# An antibody Fv against a RelE/ParE family toxin

## The starting design and its site

The starting design is an antibody Fv that sits across helical, strand and loop residues of its target, a type II toxin-antitoxin system RelE/ParE family toxin from Pseudomonadota. Every structure and effect on binding described here comes from computation, not from experiment.

Target: MIFIETPIFTEDVKELLSDEEYAEFQEYLADNPLAGDVIQQTGGLRKVRWSFQGKGKRGSVRIIYYYVTPASQIRLLLIYKKVFKMI

Starting design: VH: EVQLLESGGGLVQPGGSLRLSCAASGFTFSNYRMSWVRQAPGKGLEWVSSIYWSIDNTYYADSVKGRFTISRDNSKNTLYLQMNSLRAEDTAVYYCARHIIINDVNTAGMDVWGQGTTVTVSS VL: QAVLTQPASLSASPGASASLTCTLRSGINVRNRNIYWYQQKPGSPPQYLLRYSADGSKQQGSGVPSRFSGSKDASANAGILLISGLQSEDEADYYCMIRRHFVNVFGGGTKLTVL

Predicted structure:
């Protein structure tokens, strides 16, 4: 399975996940590429929630991606934490 | 009937080379991830290498990186393993395996196995 | 430290149940892994039994009896293969497997003896 990251994903994943947490996510998604829910009217984008525990902290991120089956590729577009308040 | 048939095993001296082949039949070969798995005499299973549907999407165990090359010819329904710089610890039965498709996903699981071909690396 | 640890041997009586464990190394969480199980009889290639997925879903291999089932023990960080109603033909080696670092990793295997 080939992983392709957008520049913004590459920057943000370093802020949100440790290298080990990101590697664990990649391994999960490579064996479960359809785990994310399809985002309607996007041409097949998926959203998956990933829960992690790193260095004694619990967290959850959202990852937007799509799976290109003929090319055996996962294209990682966005990663973010849920925001409960807007200013 | 789905079948995998390995060939090309034999006796080789350390530092030698062998090319294994796996003939596939009874399924659409080009849709499946394929692997080589080996088993040394009296030992457990060791995954060796996997290939997706393109030659550039390949993966290797650390023990064989730089020495072994997995490849496939979808027009001939054949999987290959080129083994170079062979060592005594490469002595094993080598199995060809097809990965399982579950709900349109090629998974890490392997549901169809060949009977194996024996490689012996000895002086 | 091994990635997957299986007991080398296990014995159980005909008609009983056997619980085969596959313990993941510290730092790998069993809840995040699909766990694949294989049976191997002497002189034969491995045979796929089943998958127990990260989300708790189950997939049985073709022709594999329903008395073979998978589960997880989160407190032990382990996958479990349960074989109920043991028959003499269940005497075999059993391997677990996971995906790690873009590769597949097998456990060392458990020899099940039916006595």
């Amino acid at each position: 399975m080939i992983f392709i990251e957008t520049p913004i994903f590459t920057e943000d994943v370093k802020e949100l996940l440790s290298d080990e947490e990101y590697a664990e996510f990649q391994e999960y998604l490579a064996d479960n590429p359809l785990a994310g829910d399809v985002i309607q009217q996007t041409g097949g984008l998926r959203k998956v929630r990933w829960s992690f525990q790193g260095k004694g902290k619990r967290g959850s991120v959202r990852i937007i991606y799509y799976y290109v089956t003929p090319a055996s590729q996962i294209r990682l577009l966005l990663i973010y934490k849920k925001v409960f308040k807007m200013i | 009937e789905v079948q995998l048939l390995e060939s090309g095993g034999g006796l080789v001296q350390p530092g030698g080379s062998l090319r294994l082949s796996c003939a596939a039949s009874g399924f659409t070969f080009s849709n499946y991830r394929m692997s080589w798995v080996r088993q040394a005499p009296g030992k457990g299973l060791e995954w060796v290498s996997s290939i997706y549907w393109s030659i550039d999407n390949t993966y290797y165990a650390d023990s064989v990186k730089g020495r072994f090359t997995i490849s496939r010819d979808n027009s001939k329904n054949t999987l290959y393993l080129q083994m170079n710089s062979l060592r005594a610890e490469d002595t094993a039965v080598y199995y060809c395996a097809r990965h399982i498709i579950i709900n349109d996903v090629n998974t890490a699981g392997m549901d169809v196995w060949g009977q194996g071909t024996t490689v012996t690396v000895s002086s | 430290q091994a990635v997957l640890t299986q007991p080398a041997s296990l014995s159980a009586s005909p008609g009983a149940s056997a619980s085969l464990t596959c313990t993941l190394r510290s730092g790998i969480n069993v809840r995040n892994r699909n766990i694949y199980w294989y049976q191997q009889k002497p002189g034969s290639p491995p045979q796929y039994l089943l998958r127990y997925s990260a989300d708790g879903s189950k997939q049985q291999g073709s022709g594999v009896p329903s008395r073979f089932s998978g589960s997880k023990d989160a407190s032990a960080n382990a996958g479990i293969l349960l074989i109920s109603g043991l028959q003499s033909e269940d005497e075999a080696d059993y391997y677990c497997m996971i995906r790690r670092h873009f590769v597949n990793v097998f456990g060392g295997g458990t020899k099940l003896t039916v006595l």

Numbering runs sequentially along each chain, and residues not labelled heavy or light belong to the target.

In CDR-H2, heavy Y52, heavy N57 and heavy Y59 hydrogen-bond to the backbone of M1, and heavy W53 to that of T69 and P70. From CDR-H3, heavy V105 rests against P33 and L34. The light chain covers the helix bearing the acidic E24, E27 and D31.

## Contacts across both chains

Heavy Y52F + heavy A108K + light A54I + light F102S scores far below the starting design, which remains the baseline. The original residues hydrogen-bond to M1, hydrogen-bond through the backbone to D31, touch Y28, and lie against F3 and Q26, respectively. The variant cannot be placed reliably, and no single substitution can be blamed.

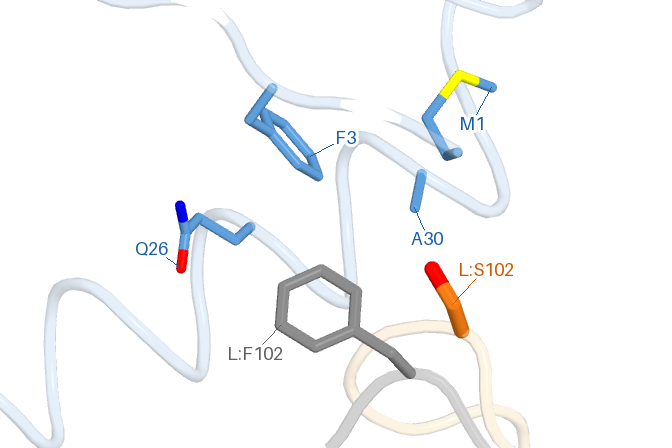
Light F102S overlaid on the baseline pose near M1, F3, Q26 and A30, with the old side chain gray, the new one orange and target residues blue. Here and below, any dashes link polar atoms that lie close in one sampled model; the description keeps to bonds found in a majority of the models.

Heavy Y52F + heavy Y59R is much less likely to bind, by the model. Both tyrosines pack against M1 and hydrogen-bond to its backbone. The new arrangement is uncertain, but phenylalanine lacks the hydroxyl and arginine replaces a ring with a flexible cation, so either could loosen the hold on the target's N-terminus.

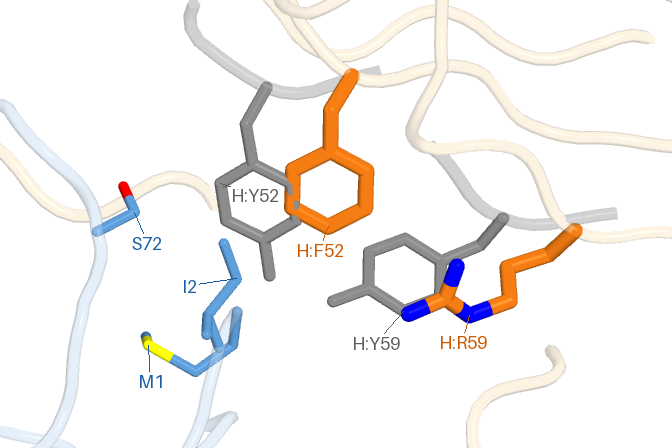
Heavy Y52F + heavy Y59R beside M1, I2 and S72.

Heavy V105R is predicted to be strongly deleterious. Valine offers a compact nonpolar surface to the loop residues P33 and L34. Arginine yields no dependable pose, probably because it is too long and polar for this patch.

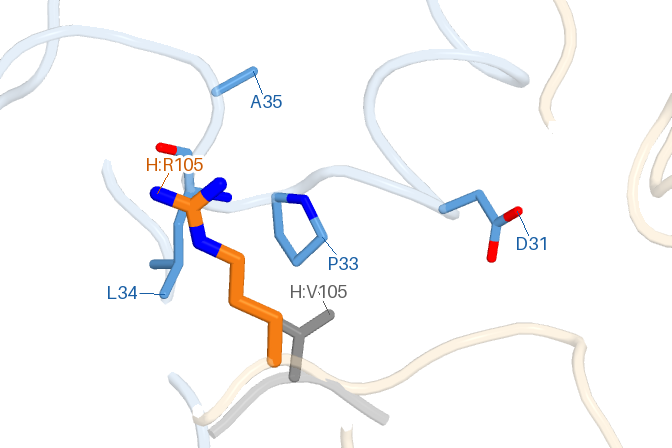
Heavy V105R on the baseline pose, with D31, P33, L34 and A35.

Light N32R, in CDR-L1, is predicted to be roughly neutral and is not kept. Arginine preserves the packing against E24 and W50, adding a salt bridge to E24 and a hydrogen bond to the S51 backbone. CDR-L3 also gains packing, but heavy N57 loses its hydrogen bonds to M1 and S72, which may offset the gains.

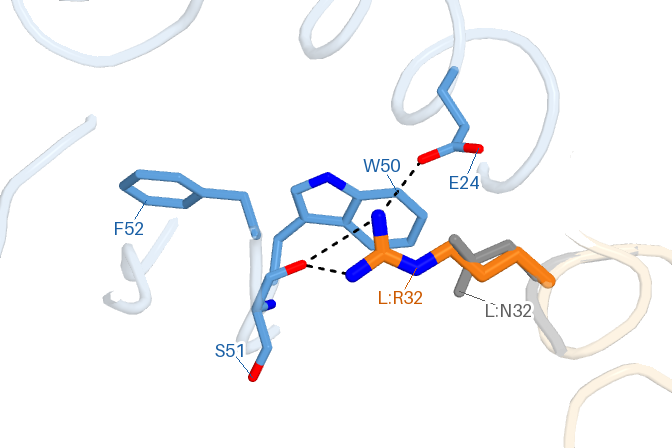
Light N32R among E24, W50, S51 and F52.

## CDR-H2 and the light-chain loops

Heavy N57Y ranks far lower than the baseline. The small amide of asparagine links the M1 backbone with S72 while touching I2. No reliable structure emerges for tyrosine, whose ring may be too bulky for that space.

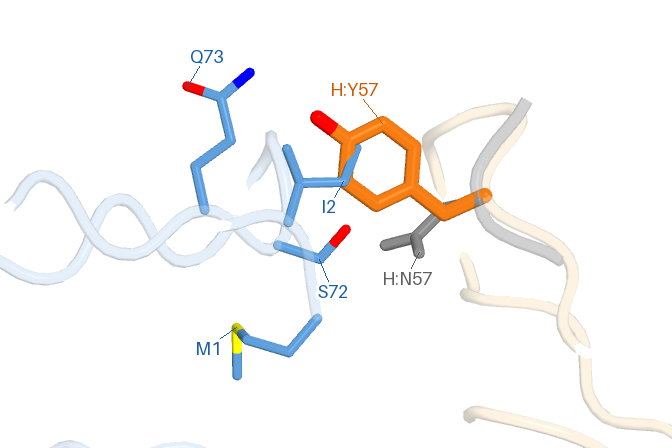
Heavy N57Y superimposed on the baseline pose near M1, I2, S72 and Q73.

Heavy W53K + light R100H is predicted to diminish binding. It removes the tryptophan that lies against P70 and S72, along with a CDR-L3 arginine that only grazes E27. Without a trustworthy pose or separate variants, the cause remains open.

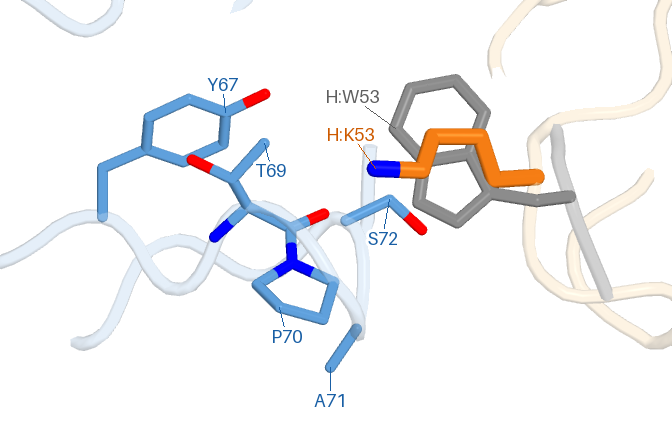
Heavy W53K on the baseline pose, beside Y67, T69, P70 and S72.

Heavy N57V + light F102G scores below the baseline. Valine cannot form the side-chain hydrogen bonds of asparagine, and glycine removes the CDR-L3 ring that meets F3 and Q26 while making the loop more flexible. Either could matter, as the variant's placement is unresolved.

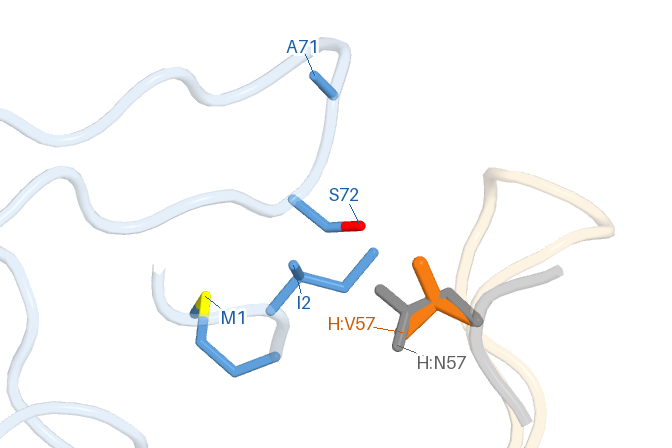
Heavy N57V overlaid on the baseline pose with M1, I2, A71 and S72.

By the model, heavy W53L + heavy N57F + heavy V105Y + light N32G is far less likely to bind. Aromatic rings replace compact residues facing I2 and P33, leucine replaces the indole beside P70, and the side chain meeting E24 and W50 disappears. Crowding is plausible, given the single substitutions at heavy N57 and heavy V105, but there is no firm pose to confirm it.

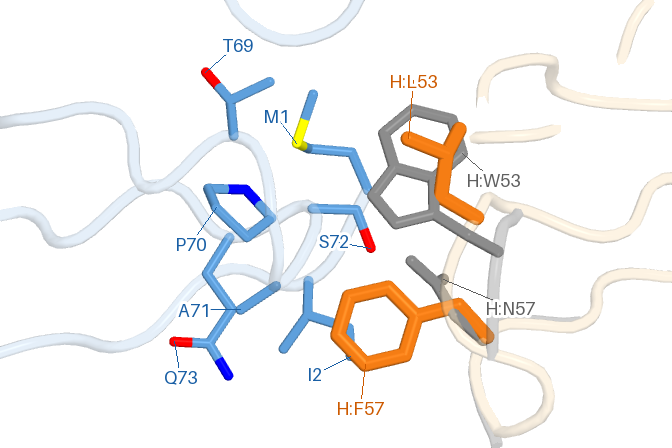
Heavy N57F + heavy W53L on the baseline pose, near M1, I2, T69, P70 and S72.

Heavy W53S + light N32R + light R33K + light R100H ranks higher and becomes the baseline. Light R32 again forms a salt bridge with E24 and reaches the S51 backbone. Light K33 keeps the salt bridge to E27 but gives up that to E24, so the neighbouring cations now serve separate glutamates. Light H100 stays marginal, while light N34 and light R99 gain contacts with D31.

Heavy S53 only brushes P70, losing the tryptophan's hydrogen bonds, and the bonds from heavy N57 to S72 and heavy A108 to D31 also go. The tryptophan is evidently dispensable in this combination. No individual substitution can take the credit, particularly as light N32R alone is about neutral.

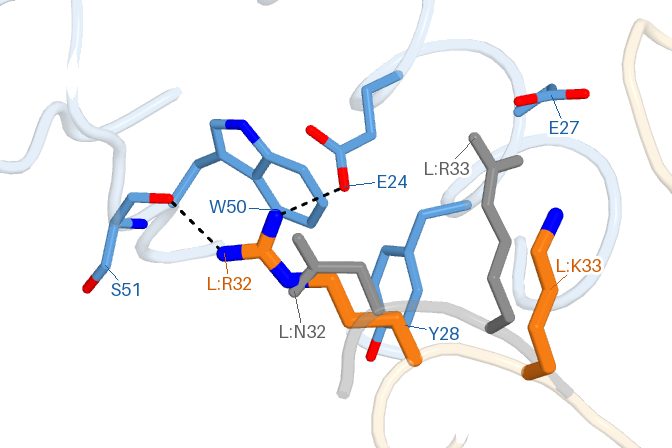
Light N32R + light R33K with E24, E27, Y28, W50 and S51.

## CDR-H3 and the loops facing the acidic helix

Heavy V105I scores below the new baseline. Isoleucine meets P33 and L34 just as valine does, so the contacts do not explain the drop. The site may simply have little room for an extra carbon.

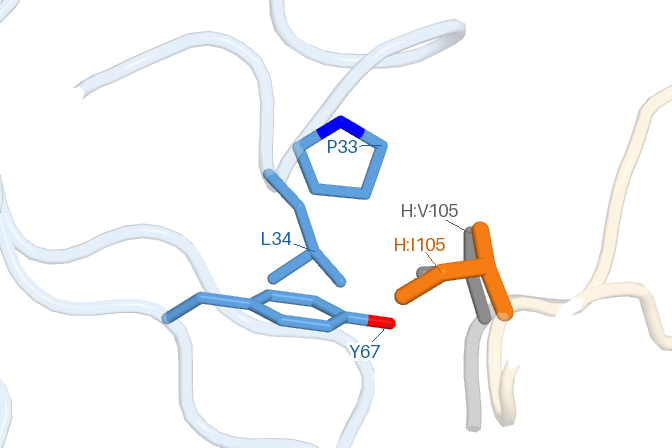
Heavy V105I beside P33, L34 and Y67.

Light H101D, in CDR-L3, is predicted to diminish binding sharply. Histidine hydrogen-bonds to E27 through its backbone, which aspartate could in principle also do, yet the variant finds no convincing pose. Repulsion between the new carboxylate and E27 is a likely reason.

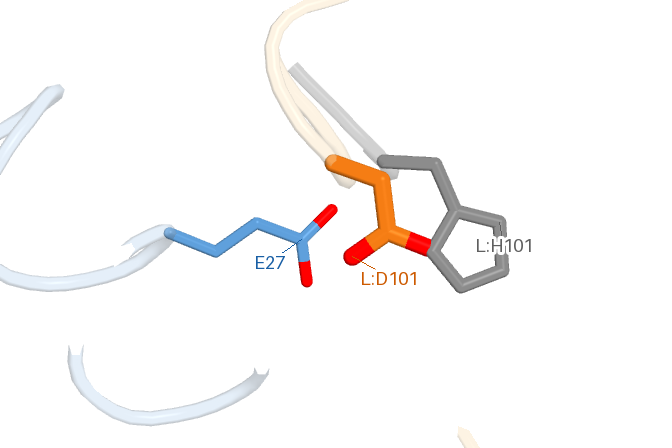
Light H101D superimposed on the baseline pose next to E27.

Heavy V105W + light K33Y + light Y36H + light A54N ranks far lower. It puts a large ring at the P33 and L34 patch, removes the charge paired with E27, and alters residues in glancing contact with D31 and Y28. The complex is poorly defined, although the result agrees with the other enlargements of heavy V105.

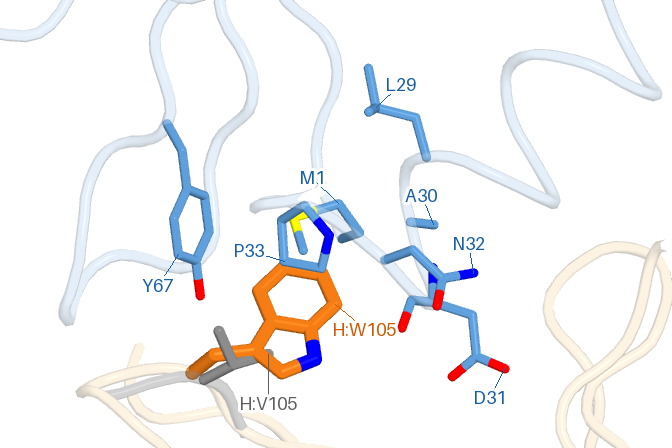
Heavy V105W on the baseline pose, with M1, D31, N32, P33 and Y67.

The prediction for heavy N106P + light H101D is strongly deleterious. Heavy N106 scarcely reaches Y67 and S72, and proline could restrict CDR-H3, but no reliable pose shows this. The aspartate facing E27 causes a large drop by itself, so the proline's effect is unknown.

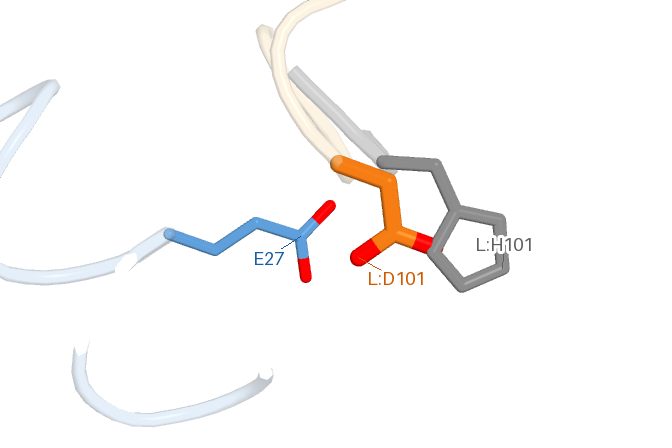
Light H101D from the paired variant, overlaid on the baseline pose beside E27.

Light F102R is predicted to boost binding and is carried forward. The ring's packing against Q26 and E27 gives way to a hydrogen bond from the arginine's backbone to E27. Light R99 takes over the E27 salt bridge from light K33 and gains contact with A30. The new arginine forms no salt bridge itself, so the benefit may come from loop rearrangement or from more positive charge near an acidic surface.

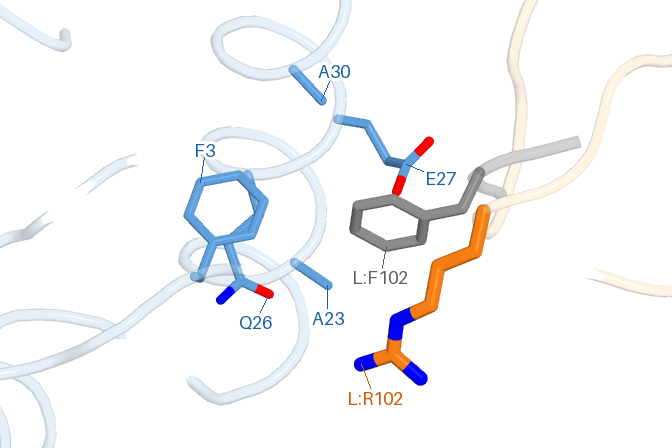
Light F102R near F3, A23, Q26, E27 and A30.

Heavy S53P + heavy A108I + light R32S + light R99N scores far below this baseline. The heavy positions make only faint contact with P70 and D31, whereas the light arginines form salt bridges with E24 and E27 and pack along the helix. Losing those arginines is a plausible cause, though the substitutions are not separated and the new pose is uncertain.

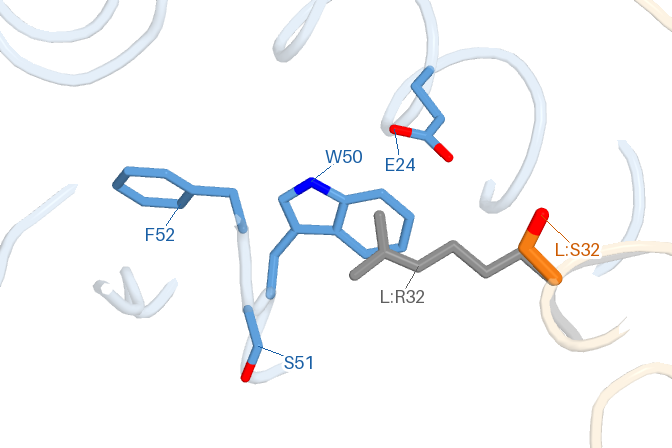
Light R32S on the baseline pose, among E24, W50, S51 and F52.

Light H100R + light H101I is more likely to bind, by the model, and both substitutions are kept. Where histidine hardly met E27, the restored light R100 packs against it and forms a salt bridge. Light I101 trades a backbone hydrogen bond for packing against Q26 and E27. Light K33 regains its E27 salt bridge as light R99 loses its own and bonds to the A30 backbone. Hydrogen bonds from light R102 to E27 and heavy N57 to M1 are lost. Charge pairing with nonpolar contact beside it seems to suit this helix, although the two contributions cannot be separated.

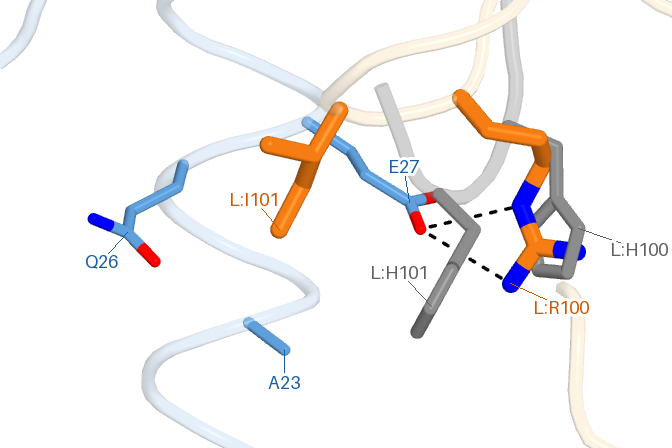
Light H100R + light H101I beside A23, Q26 and E27, with the previous binder overlaid on the new pose.

## The interface as a whole

This variant is the best overall and ranks far higher than the starting design, from which it differs by heavy W53S + light N32R + light R33K + light H101I + light F102R.

Final design: VH: EVQLLESGGGLVQPGGSLRLSCAASGFTFSNYRMSWVRQAPGKGLEWVSSIYSSIDNTYYADSVKGRFTISRDNSKNTLYLQMNSLRAEDTAVYYCARHIIINDVNTAGMDVWGQGTTVTVSS VL: QAVLTQPASLSASPGASASLTCTLRSGINVRRKNIYWYQQKPGSPPQYLLRYSADGSKQQGSGVPSRFSGSKDASANAGILLISGLQSEDEADYYCMIRRIRVNVFGGGTKLTVL

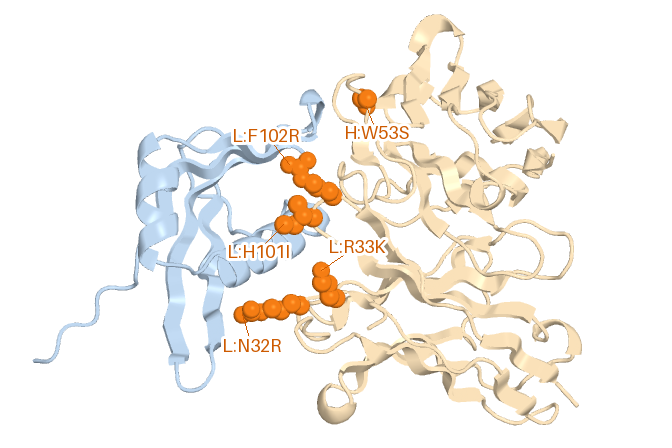
The final complex, with the target pale blue, the binder pale orange and side chains that differ from the start as orange spheres.

The predictions favor a positively charged light-chain surface along the acidic helix, with light R32 pairing with E24, and light K33 and light R100 with E27. Light N34 and light Y36 supply polar groups for D31, light R99 lies against A30 and D31, and the nonpolar light I101 and light A54 add packing. This support applies mostly to the combination. Only the arginine at light position 102 is beneficial as a lone substitution, and it makes no clear contact in the final complex.

On the heavy chain, the predictions favor keeping heavy Y52 and heavy Y59 for hydrogen bonds to the M1 backbone, a small polar heavy N57 beside I2, and a compact heavy V105 against P33 and L34. Serine suffices at heavy position 53 in this setting. They disfavor enlarging heavy V105, placing an aromatic ring at heavy position 57, replacing both M1-binding tyrosines, and putting an acidic residue at light position 101, next to E27.